Nanobody design against a Planctomycetota glucosamine/galactosamine-6-phosphate isomerase domain-containing protein

Target sequence: MNVRRFDQIAALEEAVVGLLREHFEISLPGPHAVMLTGGRTPLGVYGRLADAPARPDDRLHVLVSDERHVPLGSPENNFGRIQPMIAAMGVDGARVMRVHTELGVEAAADRYHRELGRFLEGGGQITLGILGLGADGHVASLFSADDVAGGKGRYALAVRRGDGVDRVSVTRDLILKVARLVFVVAGAEKAEIAGKLADDPRSTTAGQVVEGVARVELWFSR

Starting nanobody: QVQLQESGGGLVQAGGSLRLSCTTSGLTISRYLLSWFRQAPGEEREFVGAINGASGSTDYADSVKGRFTISRDNAKNTFYLQMNSLKTEDTAVYYCAALNLFSGDTSLKGYYWGQGTQVTVSS

In silico complex, binder last:
């Protein structure tokens, strides 16, 4: 796995701003997309890009790696926190592939699956995906081997959390369609799991999920 | 410095209506989740509803859906809670609050808070 280390979180954020701007501004003849994720570090990046927005072509789509099954107005809803950056770029609503949490969690997952499927079947290309990494090694909202297995043959699935908020997650099948994946990982508490992902990826759910993606990078700051 | 101040509280009969305002300073509304909470005596602070200052998307507690509406006026740096069909159970101190949309801290400590305004619904 290609590893890039940063001395400070601010330097990581600046690099991710540059990365996202580059991919938002790629001009392609057909539909194309960037996969976005929630979390503390990406939120800082999205704020900077909301203040100085990229200028995409009229075929750029956006999607999220996962969503908490909470209302759009909740602080825990990933899309609600990302949407100001998307709006600042002028991305039309028809090109925003979000999880519709106003539906029941299974219906929301089914709708997201079909929407992602239509995008890909229409020749859509996901040029970049950014991902977080859980301290337990999870990626998106795929917490276990059962979650990964449950996603076979689908682009999105509902993940039930008996002790927490249910989720809708992209699957390994969707992640395998992404041309370039960058794990954005910050904090000393993430150093051990970042090391495992880098040196022994199959020891982590995240590493198992991304196995077979042509270009996977880990961008880490302590 | 960020400041929030509620106004419009008071005494109202059950079935009546009341409009609360929250005037903000030191923030750009379009970068914040703008929320109303309430607290009755002896109870914990309860979420009432929120509006995303950027998108205008709203969320409401089940207990107020269909009766309460949140709106915003970005030019005035103000957001509102329109309360209709009031019930005695709606009696509480109402707080406005703001959370930076790009902040990683979504706990109640991550919000900026107003001082509260009393709403009393008489039978």
């Amino acid at each position: 796995m290609n590893v890039r280390r940063f001395d400070q979180i601010a330097a990581l954020e600046e690099a991710v701003v540059g990365l996202l701007r580059e991919h938002f501004e790629i001009s392609l003849p057909g539909p194309h997309a960037v996969m976005l994720t929630g979390g503390r570090t990406p939120l800082g990046v999205y704020g900077r890009l909301a203040d100085a927005p990229a200028r995409p072509d009229d075929r750029l789509h956006v999607l999220v790696s996962d969503e908490r099954h909470v209302p759009l107005g909740s602080p825990e809803n990933n899309f609600g926190r990302i949407q100001p950056m998307i709006a600042a770029m002028g991305v039309d609503g028809a090109r925003v592939m979000r999880v519709h949490t106003e539906l029941g969690v299974e219906a929301a997952a089914d709708r997201y699956h079909r929407e992602l499927g239509r995008f890909l079947e229409g020749g859509g290309q996901i040029t970049l995906g950014i991902l977080g990494l859980g301290a337990d090694g999870h990626v998106a909202s795929l917490f276990s081997a059962d979650d990964v297995a449950g996603g076979k043959g689908r682009y999105a699935l509902a993940v039930r959390r008996g002790d927490g908020v249910d989720r809708v997650s992209v699957t390994r099948d969707l992640i395998l369609k992404v041309a370039r994946l960058v794990f954005v990982v910050a904090g000393a508490e993430k150093a051990e799991i970042a090391g495992k992902l880098a040196d022994d990826p199959r020891s982590t759910t995240a590493g198992q999920v991304v196995e077979g993606v042509a270009r996977v990078e880990l961008w880490f700051s302590r | 410095q960020v400041q929030l101040q509620e106004s419009g509280g008071g005494l109202v009969q059950a079935g009546g209506s009341l409009r609360l305002s929250c005037t903000t300073s030191g923030l750009t509304i379009s970068r914040y989740l703008l929320s109303w909470f309430r607290q009755a005596p002896g109870e914990e602070r309860e979420f009432v509803g929120a509006i995303n200052g950027a998108s205008g998307s709203t969320d409401y507690a089940d207990s107020v859906k269909g009766r309460f509406t949140i709106s915003r006026d970005n030019a005035k740096n103000t957001f509102y809670l329109q309360m209709n069909s009031l019930k005695t159970e709606d009696t509480a101190v109402y707080y406005c609050a703001a959370l930076n949309l790009f902040s990683g801290d979504t706990s109640l400590k991550g919000y900026y808070w107003g001082q509260g305004t009393q709403v009393t619904v008489s039978s």

The site on the target comprised two helical stretches, L43 to D51 and G80 to A87, along with loop residues R40 and P71 to E76. Numbering is sequential along each chain and follows no antibody scheme. All structures were computed, and each effect reported here rests on how a predicted interface was rated, with nothing measured.

1. The first candidate carried F102V in CDR3, where the binder's phenylalanine lay against target Y46, G47, A50 and P84. Predicted affinity was far lower. The variant could not be placed on the target with confidence, probably because valine was too short to bridge the two helical stretches as the ring had.

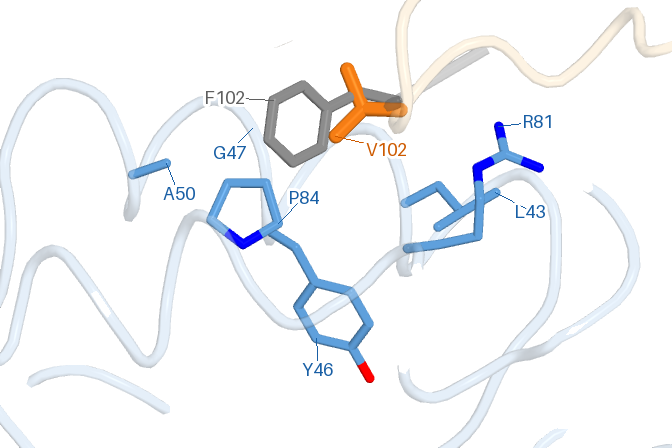
F102V beside target Y46, G47, A50 and P84, with the old side chain gray, the new one orange and target residues blue. Each close-up shows one of several predicted models, with close polar atoms joined by dashes; only those that persist from model to model count as bonds in the text.

2. N52D changed a CDR2 asparagine that hydrogen bonded to the backbone of target G80. This candidate ranked far lower than the start. No reliable binding mode emerged. Aspartate may have placed a poorly solvated negative charge close to the target's backbone.

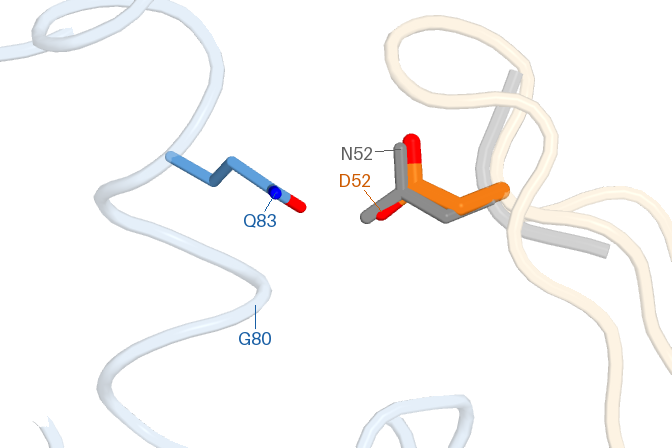
N52D with target G80 and Q83.

3. G104K added a long, charged side chain where a CDR3 glycine only grazed target R40, L43 and R81. Computed binding stayed about level, and the starting sequence remained the working design. The lysine formed a salt bridge with target E13 and leaned on R40, while binder N100 lost its backbone hydrogen bond to target R81. The gains and the loss may have cancelled.

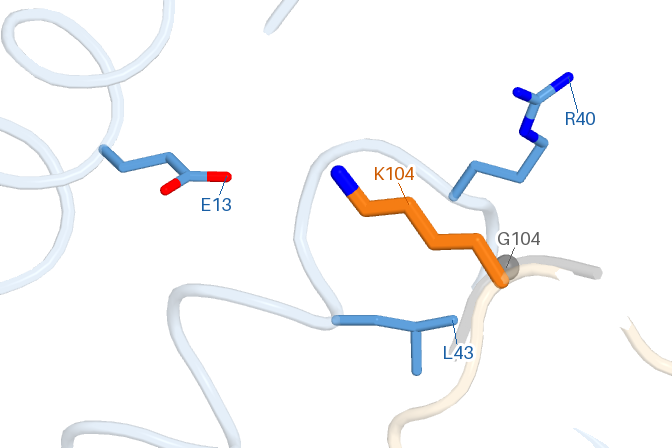
G104K with target E13, R40 and L43.

4. S55T altered a CDR2 serine that scarcely reached target Q83. The candidate was predicted to bind better and became the working design. Threonine rested against Q83, although binder L33 lost contact with target G73. The added methyl group plausibly filled a small gap beside the helix.

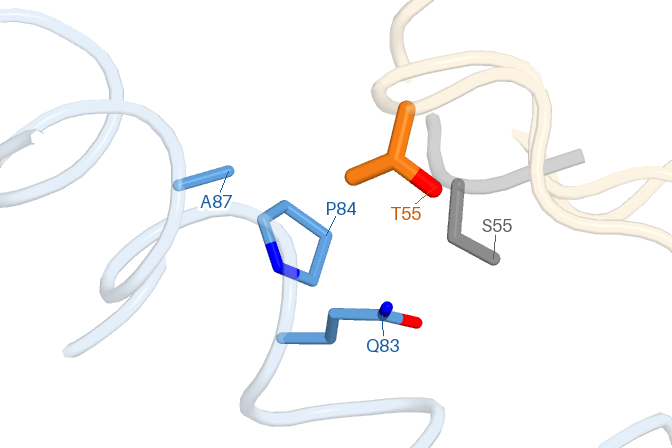
S55T with target Q83, P84 and A87.

5. D59E lengthened a CDR2 aspartate that sat against P71 and G73 in the target loop. Computed binding went down, and the mutation was dropped. Glutamate kept only the P71 contact. Since the charge was unchanged, the extra length probably fitted the loop less well.

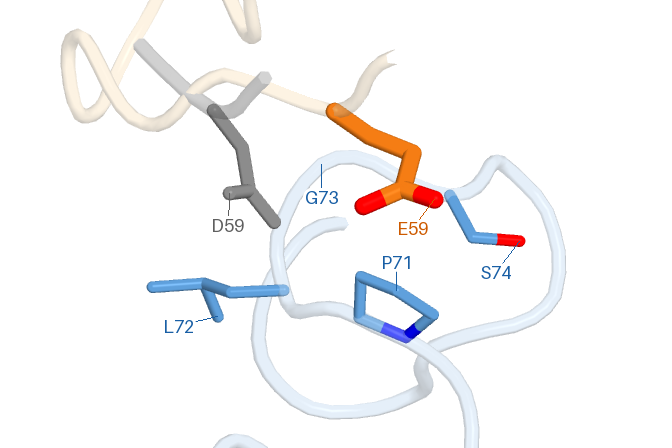
D59E with target loop residues P71 to S74.

6. R31I replaced the CDR1 arginine that formed a salt bridge with target D51. Predicted affinity was much lower than for the working design. Isoleucine made no consistent contact with the target, presumably because it had neither the reach nor a polar group to engage D51.

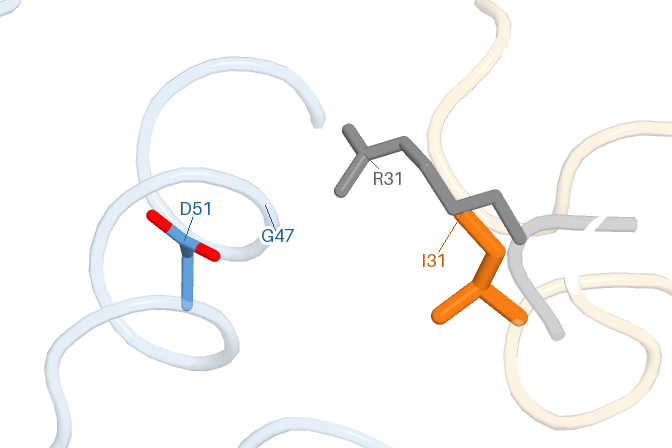
R31I with target G47 and D51.

7. L99P put proline into CDR3, at a leucine that in the working design only brushed target P75 and R81. It ranked far lower. The complex had no dependable arrangement. With so little direct contact to lose, a likely cause was that proline's restricted backbone and missing amide hydrogen distorted CDR3.

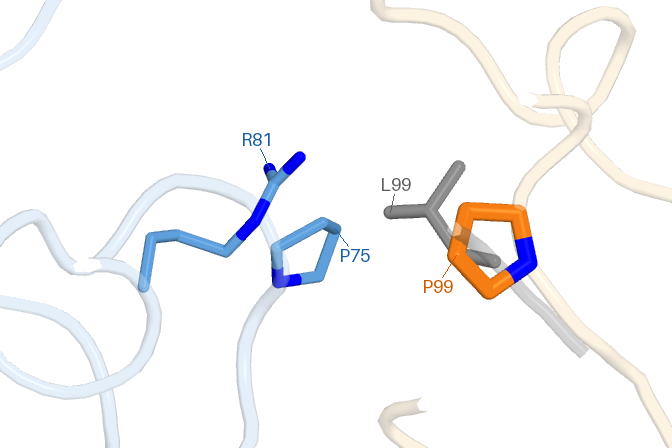
L99P laid onto the earlier design's pose, with target P75 and R81.

8. L99F exchanged the same leucine, loosely touching target P75 and R81, for an aromatic residue. Computed binding went up, and the mutation joined S55T in the working design. The ring settled against P75, while binder N100 lost its backbone hydrogen bond to target R81. Aromatic faces pair well with proline rings, which may explain the gain.

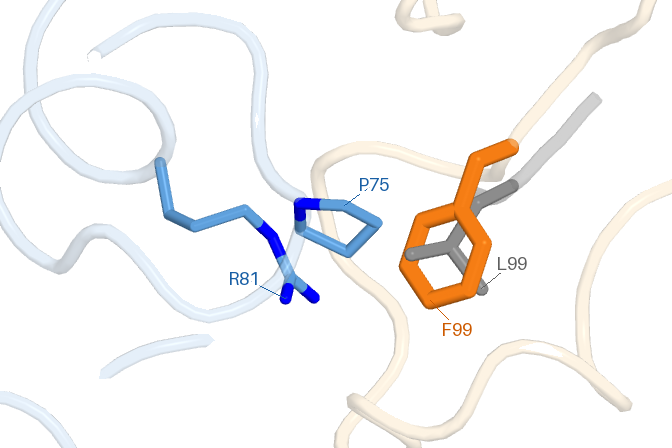
L99F with target P75 and R81.

9. N52A removed the CDR2 amide that hydrogen bonded to the backbone of target G80. The candidate was predicted to bind far better, and the mutation was carried forward. Alanine itself hardly met target Q83, but contacts changed elsewhere. Binder R31 gained a hydrogen bond to the target G47 backbone, binder T55 gained one to target Q83, and binder L101 came to rest on target R81. Binder L33 lost its contact with target P75. A small, neutral residue here probably let the surrounding loops seat more closely.

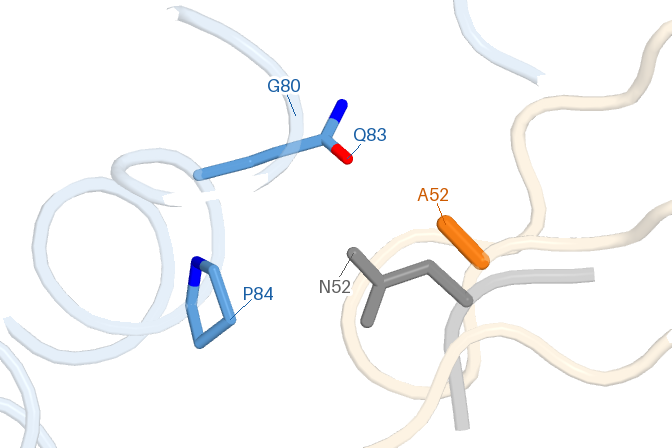
N52A with target G80, Q83 and P84.

10. D59N neutralised the binder aspartate lying against target P71 and G73, with little change in shape. It was expected to hurt substantially and was not kept. Asparagine touched only G73. The carboxylate seemed to matter, although the contacts showed no charged partner that would explain why.

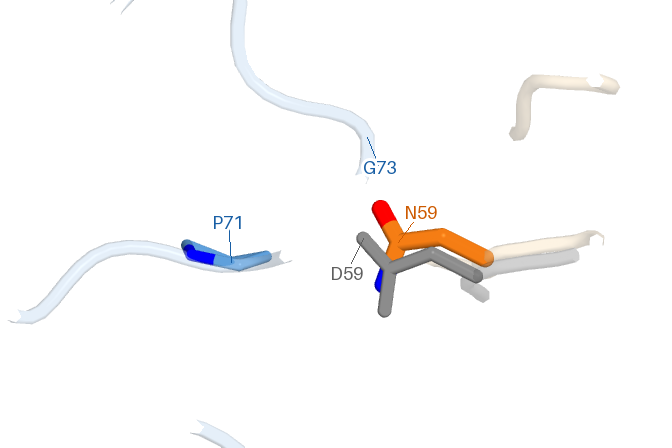
D59N with target P71 and G73.

11. L33Y enlarged a CDR1 leucine that by then lay against target G73 again. The candidate ranked far below the working design. Its placement on the target was uncertain, suggesting that there was too little room for tyrosine beside the target loop.

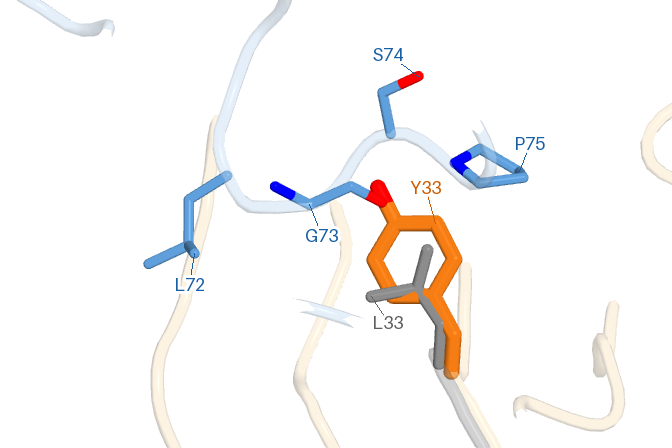
L33Y with target loop residues L72 to P75.

12. D59P swapped the binder aspartate next to target P71 and G73 for proline. Computed binding went down sharply. Proline contacted target L72 and G73 but no longer P71. Losing the acid, constraining the binder's backbone, or both could have been responsible.

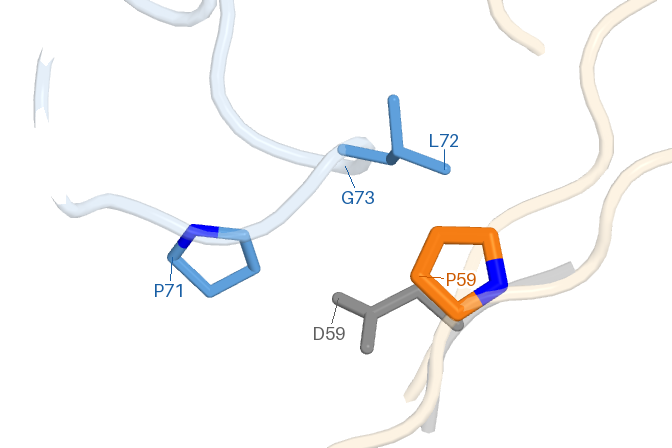
D59P with target P71, L72 and G73.

13. L101F changed a CDR3 leucine that nestled against target R81 and P84 and made a backbone hydrogen bond to R81. Predicted affinity was far lower. Phenylalanine retained all of these contacts and added target G80, so the contacts alone did not account for the result. The larger, rigid ring may have fitted the helix surface less comfortably.

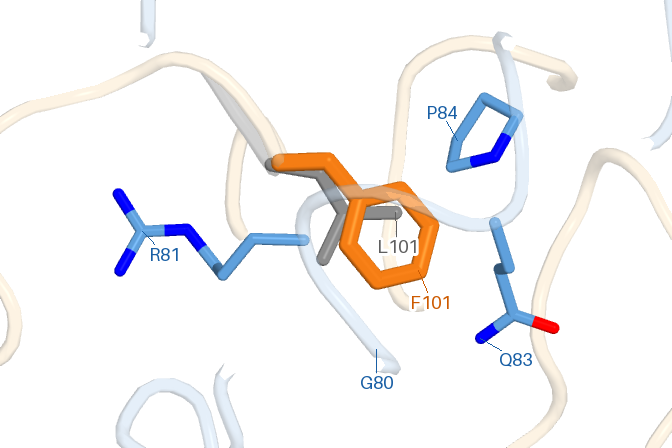
L101F with target G80, R81, Q83 and P84.

14. L101S put a small polar residue in place of that leucine on target R81 and P84. This candidate was predicted to bind much worse. No trustworthy pose was found. Serine could in principle keep the backbone hydrogen bond, so the loss of leucine's closely fitted nonpolar surface was the likelier cause.

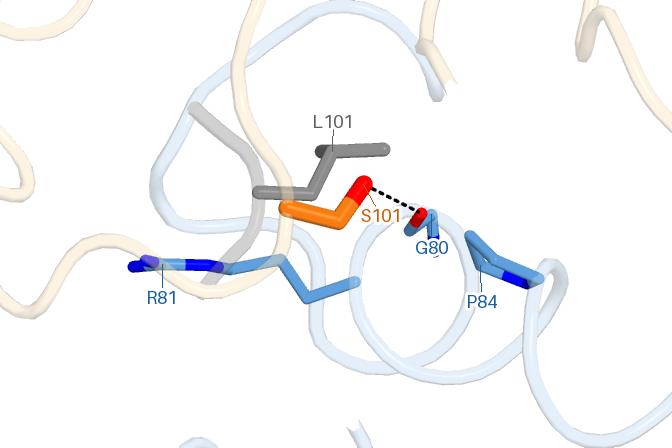
L101S with target G80, R81 and P84.

15. R31Y replaced the binder arginine that now held both the salt bridge to target D51 and a hydrogen bond to the target G47 backbone. Predicted affinity was essentially unchanged, and the working design kept arginine. Tyrosine hydrogen bonded to D51 and lay against target A50, while binder A54 lost contact with target P84. A long side chain able to donate a hydrogen bond to D51 apparently sufficed, even without a charge.

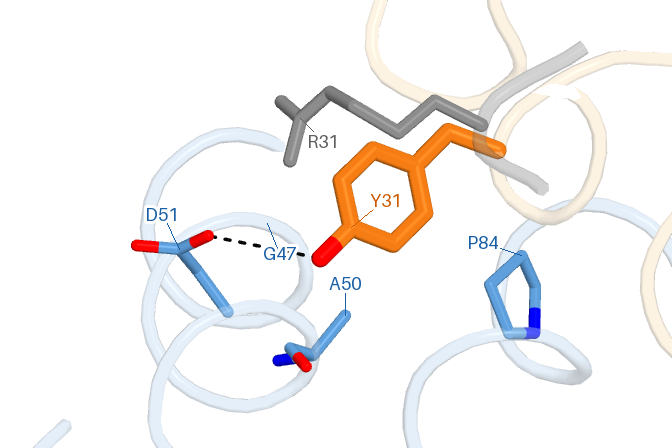
R31Y with target G47, A50, D51 and P84.

16. S103Y introduced a large ring at a CDR3 serine that made a backbone hydrogen bond to target R81. It ranked much lower. That bond survived, but hydrogen bonds from binder R31 to target G47 and from binder T106 to target E76 were lost. The ring found no new partner and may have nudged the binder out of position.

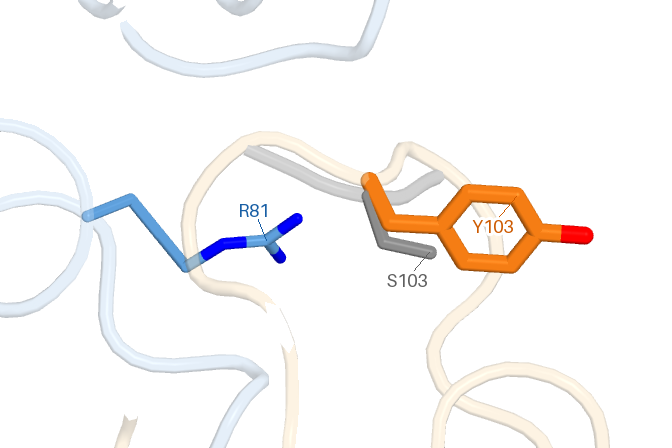
S103Y with target R81.

17. F102Y added a hydroxyl to the binder ring that sat among target Y46, G47, A50 and P84. Computed binding went down steeply, and phenylalanine was retained. Tyrosine kept the contacts other than A50, and binder R31 lost its hydrogen bond to target G47. This snug, largely nonpolar patch probably had neither space nor a partner for the hydroxyl.

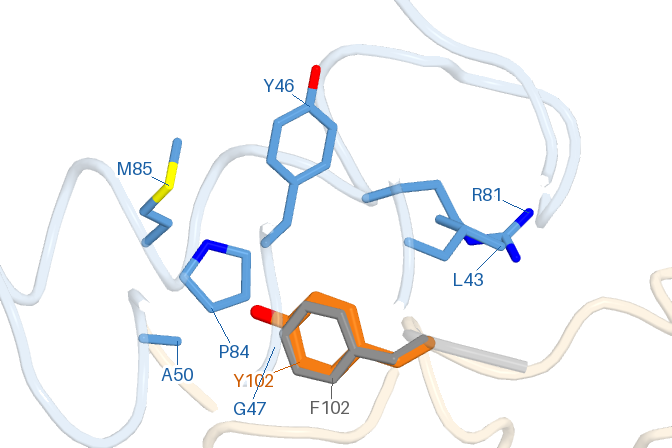
F102Y with target L43, Y46, G47, A50, R81, P84 and M85.

The best design overall was N52A+S55T+L99F. It was predicted to bind far better than the starting nanobody, and its interface was modelled with confidence.

Final sequence: QVQLQESGGGLVQAGGSLRLSCTTSGLTISRYLLSWFRQAPGEEREFVGAIAGATGSTDYADSVKGRFTISRDNAKNTFYLQMNSLKTEDTAVYYCAAFNLFSGDTSLKGYYWGQGTQVTVSS

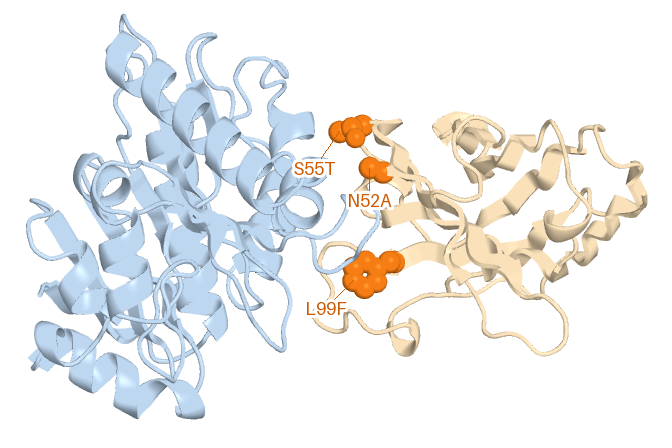
The whole final complex, with the target pale blue, the binder pale orange and the side chains of N52A+S55T+L99F as orange spheres.

Against this target, the predictions favoured a closely fitted CDR3. Binder F102 spanned the helices at target Y46, G47, A50 and P84, and binder L101 covered target R81 and P84. Neither position tolerated the smaller or the larger replacement tried. Binder L101 and S103 held target R81 through backbone hydrogen bonds, an aromatic ring at binder position 99 suited target P75, and binder T106 hydrogen bonded to target E76.

Around that core, the predictions favoured a long hydrogen bond donor, arginine or tyrosine, at binder position 31 to reach target D51. In CDR2 they preferred small, neutral alanine at 52, threonine at 55 against target Q83, and aspartate at 59 against target P71 and G73. The binder changes to avoid, all expected to hurt, were an acid at 52, isoleucine at 31, bulky tyrosine at 33 or 103, proline at 59 or 99, and even close relatives of aspartate at 59.